Scientist: The target is an archaeal OB domain-containing protein: MNRKANLSSLSQEHPRPARQRCADLRNNAPVHRVELVMLRIYPVRRIASPNYTGTVAAACGRDESGIIGMVLWGEQTERIRVGDIVRLTNGWCRRRNGELVISTGTDGSLTVLDR

The starting antibody Fv is: VH: QVQLVQSGAEVKKPGASVKVSCKASGYTFTSSAIEWVRQAPRQGLEWMGEISDDPDDDRLNQKFKDRVTMTRDTSTSTVYMELSSLRSEDTAVYYCARNAPFIGFDYWGQGTLVTVSS VL: DIVMTQTPLSLSVTPGQPASISCRSSQSLLDEYYFNNLYWYLHKPGQPPQLLIYEASNRFSGVPDRFSGSGSGTDFTLKISRVEAEDVGVYYCMQGLDNPTTFGGGTKVEIK

Predicted starting complex, target first:
């Protein structure tokens, strides 16, 4: 991690959480940090509802331990592409139709690490 | 290519048990759950349960909870469904199917006829 | 349990004519990700069921484009634009939202 503390007057930074693997993920549990290759992104849908207005897309990715379903929200549906290596932080894992699916929460992020 | 190959037909007496196997190939076995669905003669499809690589994620139809046991053997890429205390109404074709995220039951086994008769 | 109600129970269709099958669920199948957990299967005589449509409207790989799915929430439709002899069988809708997974009662499609 590049610390802000390598610059003057910086506070201590918390260590990044250990990388989880797809095989480590559990239903109804937070996802702290996973890193995945994006395998598929399904067609984008536009949602207009009281609780959310924007876009959503189903997707899946993999790491060395397996494949995981994903949901992309809003700008992620435009920014993330098949073949990207991505990092998801501060997400949630839910069982959906018998399989685990991960997504970012309100304060989570999905970052392209390599393209 | 994905294949699910089931064990052969069985004839059982009421009160016995049957264990049906489903051998998977052509994909990473631990990456998908396996579903069990049956169809009695002249009836519709009935979901029985789901087994995955995480026992906490297994699902059972409450109708069968006390009578069905599902197990898996990762070394042979095989799942098993055992139905105990068989009754004549358990006569059916039993299918295994792979459950893929967002896709559903995309590949099915050929079916195993279980006949329960006295 | 989510009850899935299909209509009609059977269809007898002249080859080349359209067919339409309705599926209604006892509660909304829309999930927290705004996907409809509704799936369509065809069970042909002598074969295992095969997946046709997932998430209400997406054709599974290899399914001809004469099959289309539509609907949201509680009301869903499968349409066959031109029925062919190979389309004969029983069509089932299925919900994947809630335990237990449940199927509709089926719609038998025949050629007349």
């Amino acid at each position: 991690m590049n610390r802000k503390a390598n610059l003057s007057s910086l506070s201590q930074e918390h260590p990044r959480p250990a990388r989880q693997r797809c095989a480590d993920l559990r239903n109804n549990a937070p996802v702290h940090r996973v890193e995945l290759v994006m395998l598929r992104i399904y067609p984008v849908r536009r949602i207009a509802s009281p609780n959310y207005t924007g876009t959503v897309a189903a997707a899946c990715g993999r790491d060395e331990s397996g494949i995981i379903g994903m949901v992309l929200w809003g700008e992620q549906t435009e920014r993330i592409r098949v073949g990207d290596i991505v990092r998801l932080t501060n997400g949630w894992c839910r069982r959906r139709n018998g399989e685990l699916v991960i997504s970012t929460g309100t304060d989570g992020s999905l970052t392209v690490l390599d393209r | 290519q994905v294949q699910l190959v089931q064990s052969g037909a069985e004839v059982k007496k009421p009160g016995a048990s049957v264990k049906v196997s489903c051998k998977a190939s052509g994909y990473t076995f631990t990456s998908s759950a396996i579903e069990w669905v049956r169809q009695a003669p002249r009836q519709g499809l009935e979901w029985m349960g789901e087994i995955s690589d995480d026992p906490d994620d297994d699902r059972l139809n409450q109708k069968f909870k006390d009578r069905v046991t599902m197990t898996r053997d990762t070394s042979t890429s095989t799942v098993y469904m055992e139905l105990s205390s068989l009754r004549s109404e358990d006569t059916a074709v039993y299918y295994c199917a792979r459950n893929a995220p967002f896709i559903g039951f995309d590949y099915w086994g050929q079916g195993t006829l279980v006949t329960v008769s006295s | 349990d989510i009850v899935m109600t299909q209509t009609p129970l059977s269809l007898s269709v002249t080859p080349g004519q359209p067919a339409s099958i309705s599926c209604r669920s006892s509660q909304s199948l829309l999930d927290e990700y705004y996907f409809n957990n509704l799936y369509w299967y065809l069970h042909k005589p002598g074969q295992p069921p095969q997946l046709l449509i997932y998430e209400a409207s997406n054709r599974f790989s290899g399914v001809p484009d004469r099959f289309s799915g539509s609907g949201s929430g509680t009301d869903f439709t499968l349409k066959i634009s031109r029925v062919e002899a190979e389309d004969v069988g029983v069509y089932y809708c299925m919900q994947g939202l809630d335990n237990p997974t449940t199927f509709g009662g089926g719609t038998k499609v025949e050629i007349k």

Colleague: All structures and binding effects here are computed estimates, which experiments would have to confirm.

Scientist: Numbering each chain sequentially, with H: and L: for the antibody's heavy and light chains and no prefix for the target, what does L:Y34V in CDR-L1 do?

Colleague: Predicted binding is far weaker. The tyrosine lies against I47, Y52 and W73 and hydrogen-bonds to S49, with a backbone bond to R45. With valine, probably too short to cover that patch, the antibody cannot be placed reliably.

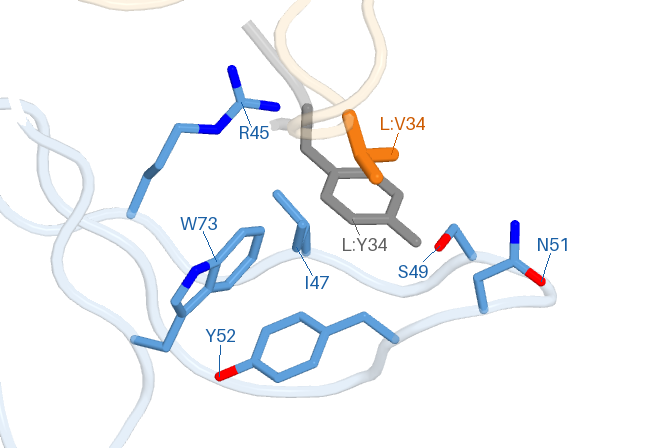
L:Y34V is shown with the old side chain gray, the new one orange, and target residues including I47, Y52 and W73 blue. Dashes in these pictures mark polar contacts in a single prediction; the description keeps to bonds found in a majority of the models.

Scientist: What about L:Y34A with H:S32H in CDR-H1 and H:R59H in CDR-H2?

Colleague: This variant is far inferior by the score. The original heavy-chain residues only graze E99 and G98, so the missing tyrosine ring is the likeliest cause, though it isn't isolated. No dependable complex emerges, and the start remains the running best.

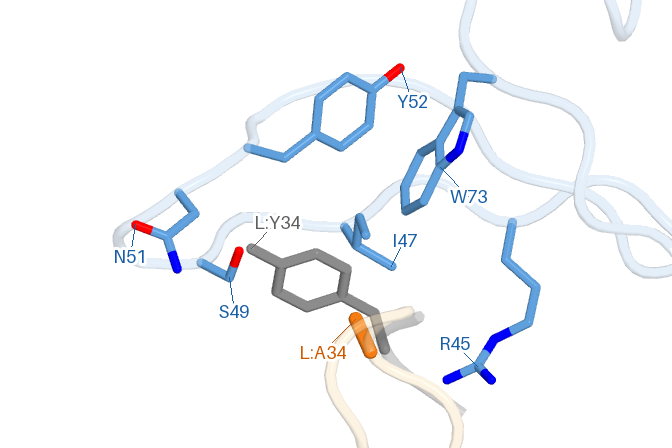
L:Y34A is shown beside I47, S49, Y52 and W73.

Scientist: And H:E50L in CDR-H2, H:P101V in CDR-H3 and L:G96L in CDR-L3?

Colleague: Predicted binding is stronger, making this the running best. H:V101 keeps the contact with E99 and adds G69, while L:L96 turns a marginal touch on N97 into close contact and a backbone hydrogen bond. Position H:50 lets go of G98, and the H:D54 salt bridge to R26 and L:Y39 bond to N97 disappear. Better filling of space may outweigh those losses.

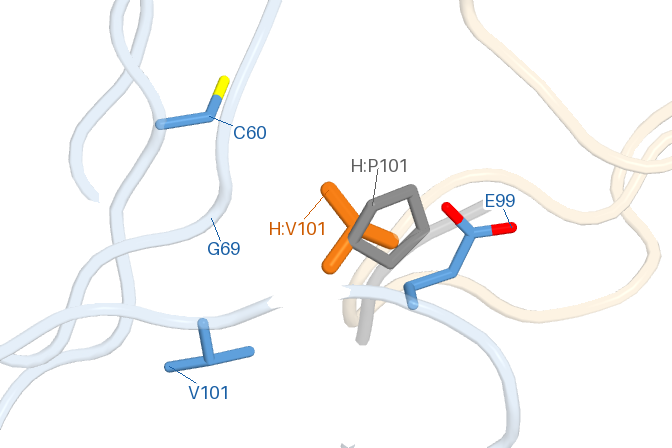
H:P101V is shown near G69 and E99.

Scientist: Does H:A100H in CDR-H3 matter?

Colleague: Predicted binding is about the same, so alanine stays. It has no steady contact, and the larger histidine merely brushes Y42.

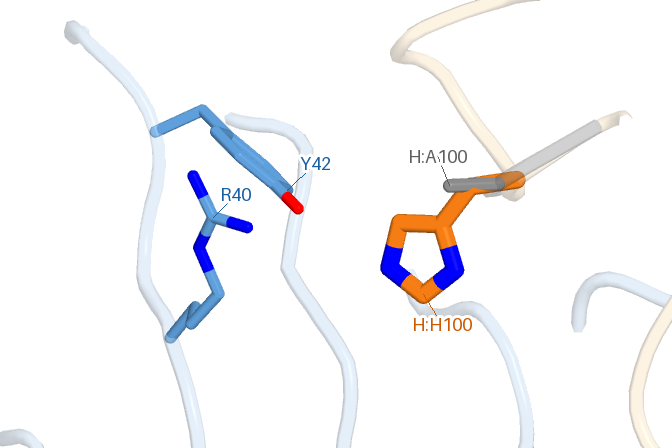
H:A100H is shown with R40 and Y42.

Scientist: How does L:N37S in CDR-L1 fare?

Colleague: It is level by the score and isn't kept. Asparagine hydrogen-bonds to R96 and N97, the shorter serine only to N97. Elsewhere, N97 trades its bond with L:L96 for one with L:Y39, and H:R59 approaches the similarly charged R95.

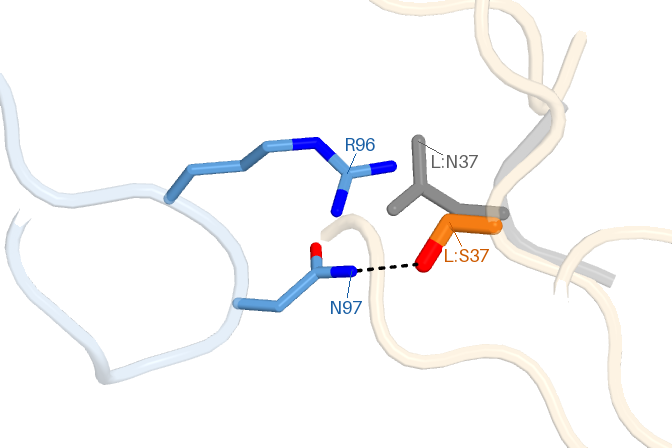
L:N37S is shown beside R96 and N97.

Scientist: What of H:S31W in CDR-H1 with H:N99S in CDR-H3?

Colleague: By the model, this variant is about as likely to bind, and the running best stands. Serine hardly reaches I67 and E99, whereas tryptophan spreads over R62, G66 and I67. That gain may be offset by the loss of hydrogen bonds from H:N99 to N97 and H:A33 to E99.

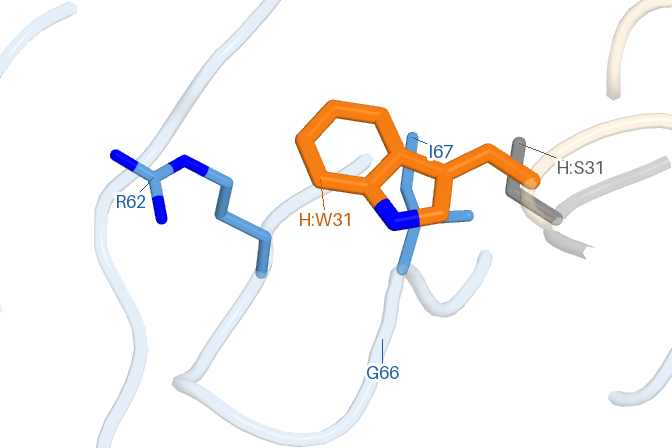
H:S31W is shown with R62, G66 and I67.

Scientist: And H:S31D, together with L:F35L in CDR-L1?

Colleague: The pair is superior by the score and carries forward. Aspartate forms a salt bridge with R62 and rests against I67. Leucine only skims the R45, V56 and A58 surface that phenylalanine covers. The new charge pair is a plausible cause, but neither replacement appears alone.

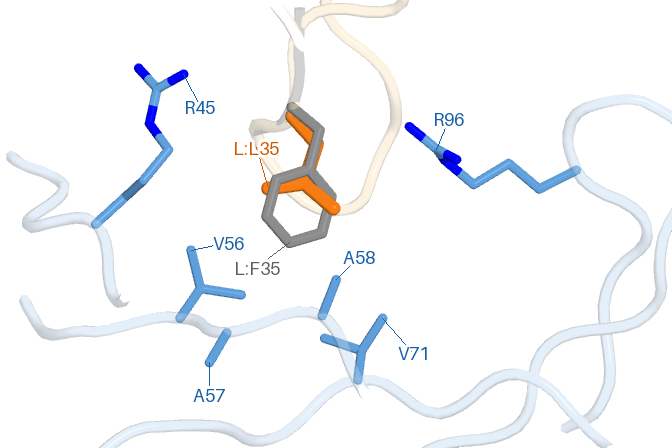
L:F35L is shown near R45, V56, A58 and R96.

Scientist: What happens with H:D31S, L:Y34G and, in CDR-L3, L:L97I?

Colleague: The model makes binding far less likely and finds no trustworthy arrangement. The side chains that pair with R62 and cover I47, Y52 and W73 are both gone. L:L97 has only a faint contact with N97, so its replacement probably matters less.

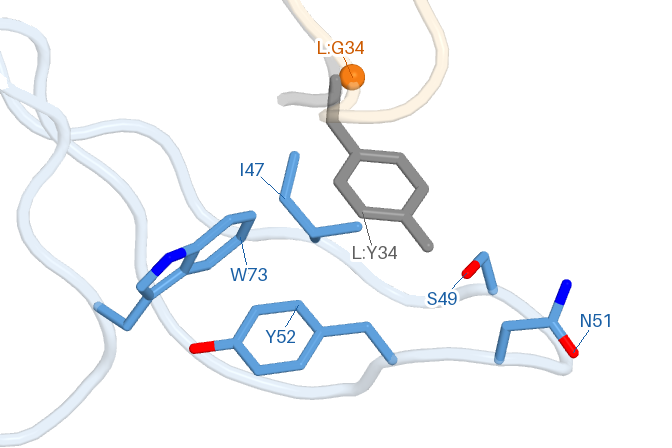
L:Y34G is laid onto the earlier design's pose, beside I47, Y52 and W73.

Scientist: How about L:N36P in CDR-L1?

Colleague: Predicted binding is stronger, and proline joins the running best. Asparagine scarcely meets R45, while the proline ring sits against it. Proline also restricts the backbone, which may steady this loop.

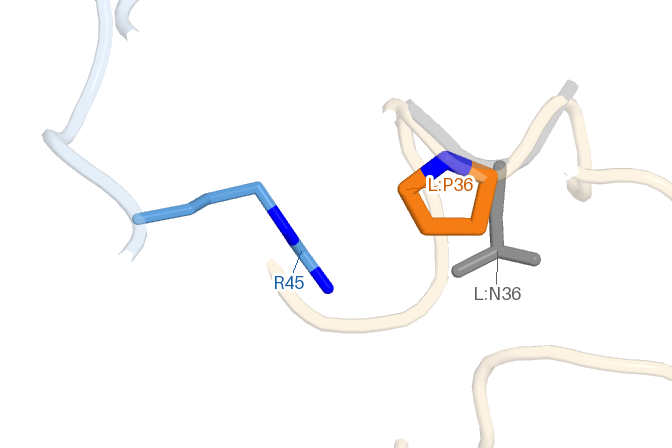
L:N36P is shown next to R45.

Scientist: What do H:D53K and H:D54Y in CDR-H2 do alongside L:N37T?

Colleague: They make binding more likely, by the model, and all are kept. Neither aspartate has a steady partner. Lysine now pairs with the acidic E99 and hydrogen-bonds to the I67 backbone, while tyrosine lies along E99 and L100. H:L50 and H:R59 also settle against G98 and R95. Engaging CDR-H2 seems to outweigh the lost hydrogen bonds from L:N37 to R96 and L:L96 to N97.

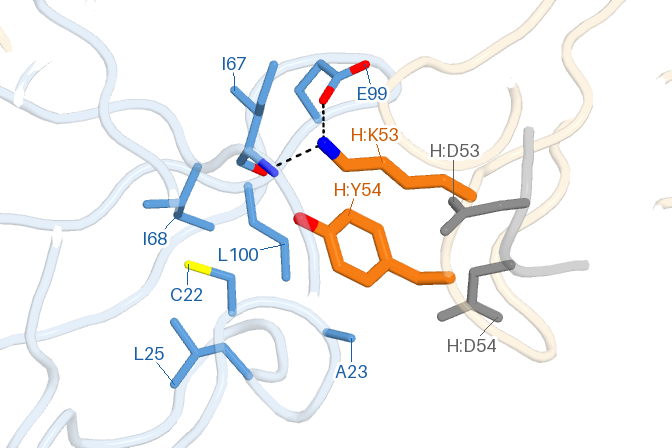
H:D54Y and H:D53K are shown with I67, E99 and L100.

Scientist: And L:N99S in CDR-L3?

Colleague: The score hardly separates it from the running best, which stays. Asparagine lightly touches R95 and N97, serine only N97, so little seems at stake.

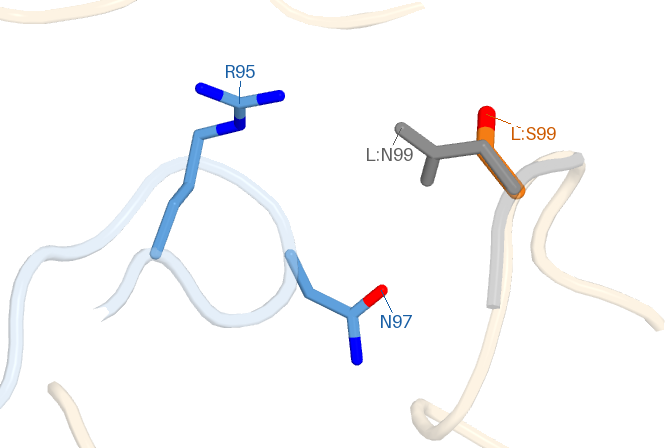
L:N99S is shown near R95 and N97.

Scientist: What about H:K53H with H:V101L and H:F105N in CDR-H3?

Colleague: Predicted binding is weaker. Histidine hydrogen-bonds to E99 but lacks lysine's salt bridge and its bond to I67. Leucine retains G69 and E99 and adds a backbone bond to Y42, while position H:105 loses a slight touch on N97. H:F102 also comes away from A59 and M70, so the cost could lie in either loop.

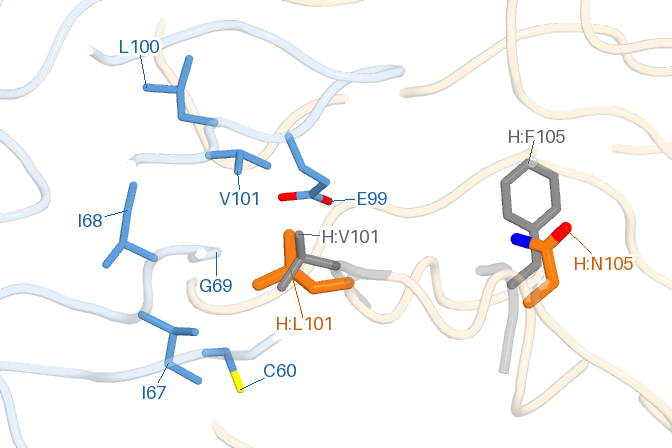
H:V101L and H:F105N are shown with target residues including I67, G69 and E99.

Scientist: How does H:N99R combine with L:Y33L in CDR-L1?

Colleague: The combination is inferior by the score. Arginine improves on asparagine's glancing contacts, bonding to the N97 backbone and leaning on E99. But leucine holds only V71, where tyrosine spans V71, W73 and V101. Losing that broad ring may cost more than the new hydrogen bonds here and elsewhere return.

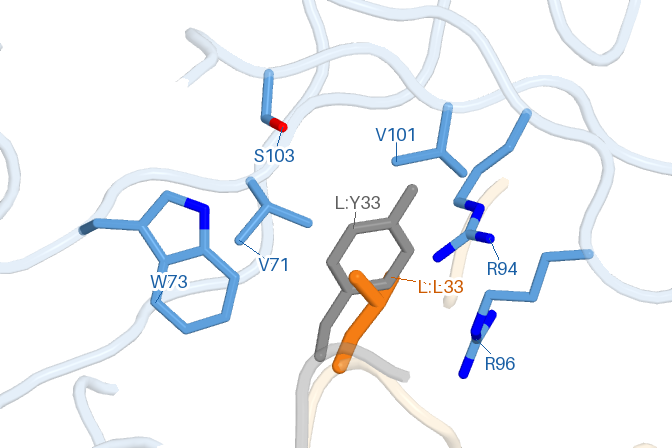
L:Y33L is shown beside the target's V71, W73 and V101.

Scientist: And H:K53D, H:Y54D and L:Y34G?

Colleague: By the model, this variant is less likely to bind. The aspartates give up I67, E99 and L100, and their charge may suit the region around E99 poorly. Glycine leaves just a trace of contact with I47 and none with Y52 or W73, although a complex is still predicted.

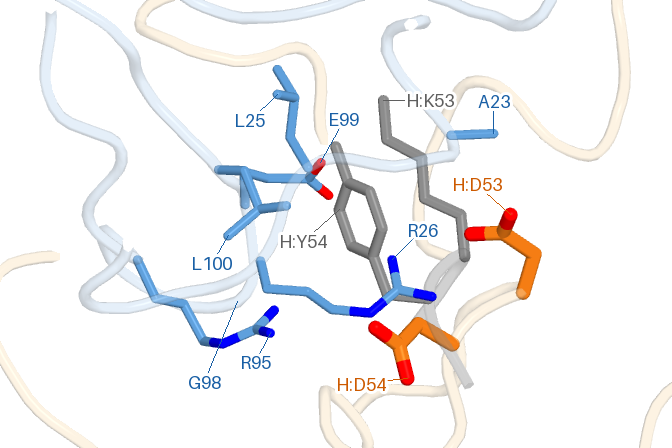
H:Y54D and H:K53D are shown with R26, R95, E99 and L100.

Scientist: What follows from H:K53Y with L:S57Q and L:N58M in CDR-L2?

Colleague: Predicted binding is far weaker. Tyrosine loses lysine's links to I67 and E99. Glutamine meets R45 without serine's hydrogen bond, and methionine sits against P43 as asparagine does. The lost polar bonds may contribute, but the contacts don't fully explain so large a drop.

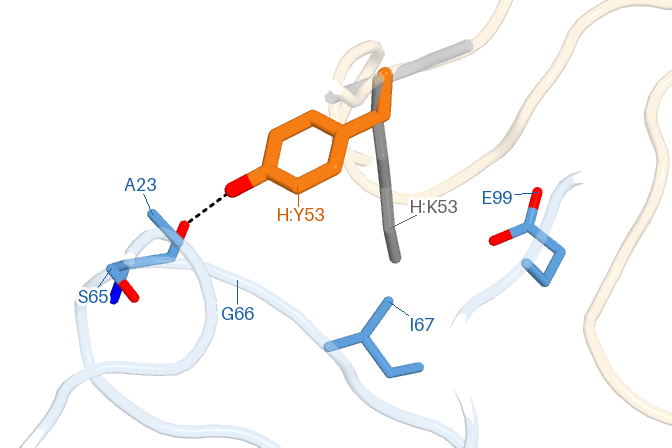
H:K53Y is shown near G66, I67 and E99.

Scientist: What about H:K53W with H:D57Q, also in CDR-H2?

Colleague: They are about even with the running best by the score, and aren't adopted. Tryptophan loses lysine's contacts, and glutamine swaps the R95 salt bridge for a hydrogen bond. New bonds from H:S52 and H:Y54 to the backbones of G98 and I67 may compensate.

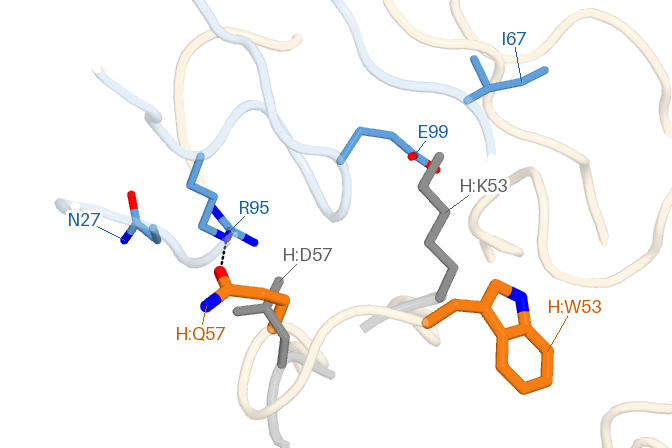
H:D57Q and H:K53W are shown with I67, R95 and E99.

Scientist: And H:N99M?

Colleague: Predicted binding is essentially unchanged, so asparagine stays. Methionine trades light touches on N97, G98 and E99 for firmer contact with E99, to no evident benefit.

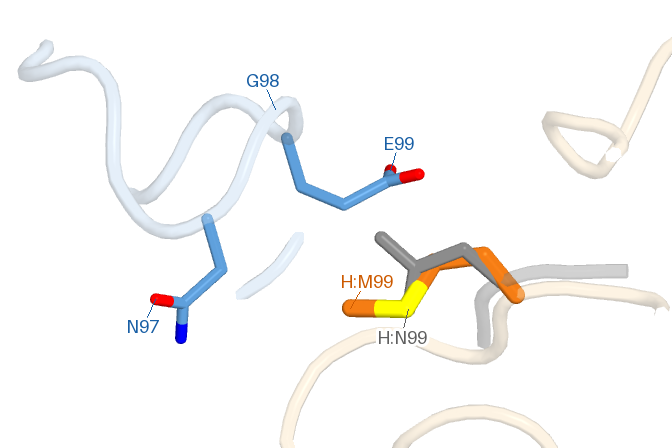
H:N99M is shown beside N97, G98 and E99.

Scientist: Which design is best overall?

Colleague: The one carrying H:S31D, H:E50L, H:D53K, H:D54Y, H:P101V, L:F35L, L:N36P, L:N37T and L:G96L, with far stronger predicted binding than the start: VH: QVQLVQSGAEVKKPGASVKVSCKASGYTFTDSAIEWVRQAPRQGLEWMGLISKYPDDDRLNQKFKDRVTMTRDTSTSTVYMELSSLRSEDTAVYYCARNAVFIGFDYWGQGTLVTVSS VL: DIVMTQTPLSLSVTPGQPASISCRSSQSLLDEYYLPTLYWYLHKPGQPPQLLIYEASNRFSGVPDRFSGSGSGTDFTLKISRVEAEDVGVYYCMQLLDNPTTFGGGTKVEIK

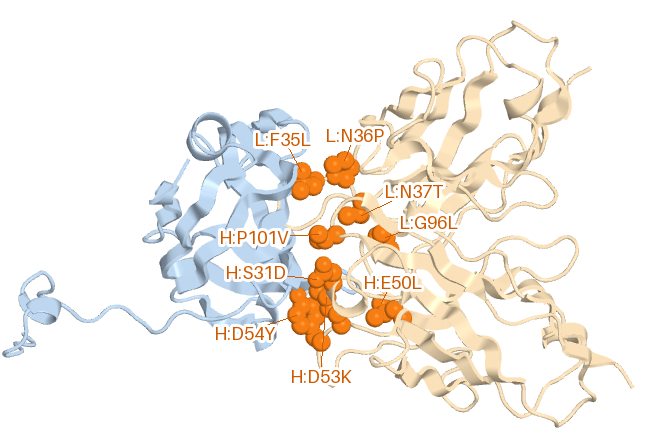
The final complex is shown with the target pale blue, the binder pale orange and side chains that differ from the start as orange spheres.

Scientist: So what does this target want from a binder?

Colleague: The predictions favor aromatic rings on its hydrophobic patches: L:Y34 against I47, Y52 and W73, L:Y33 against V71, W73 and V101, and H:F102, which is never varied, around A58 and M70. They also favor complementary charges, with H:D31 facing R62, H:D57 facing R95, L:E32 facing R94, L:D31 and L:E55 facing R96, and H:K53 facing E99. Close contacts from H:Y54, H:V101, L:L96 and L:P36 round out the interface, though only the proline's predicted benefit is isolated.

The replacements at H:100 and L:99 make little difference. The predictions argue against small side chains at L:34 and, less directly, against removing the L:33 ring or returning aspartates to H:53 and H:54. Most variants that replace H:K53 also have weaker predicted binding, so lysine is favored there unless neighboring residues make up for its contacts.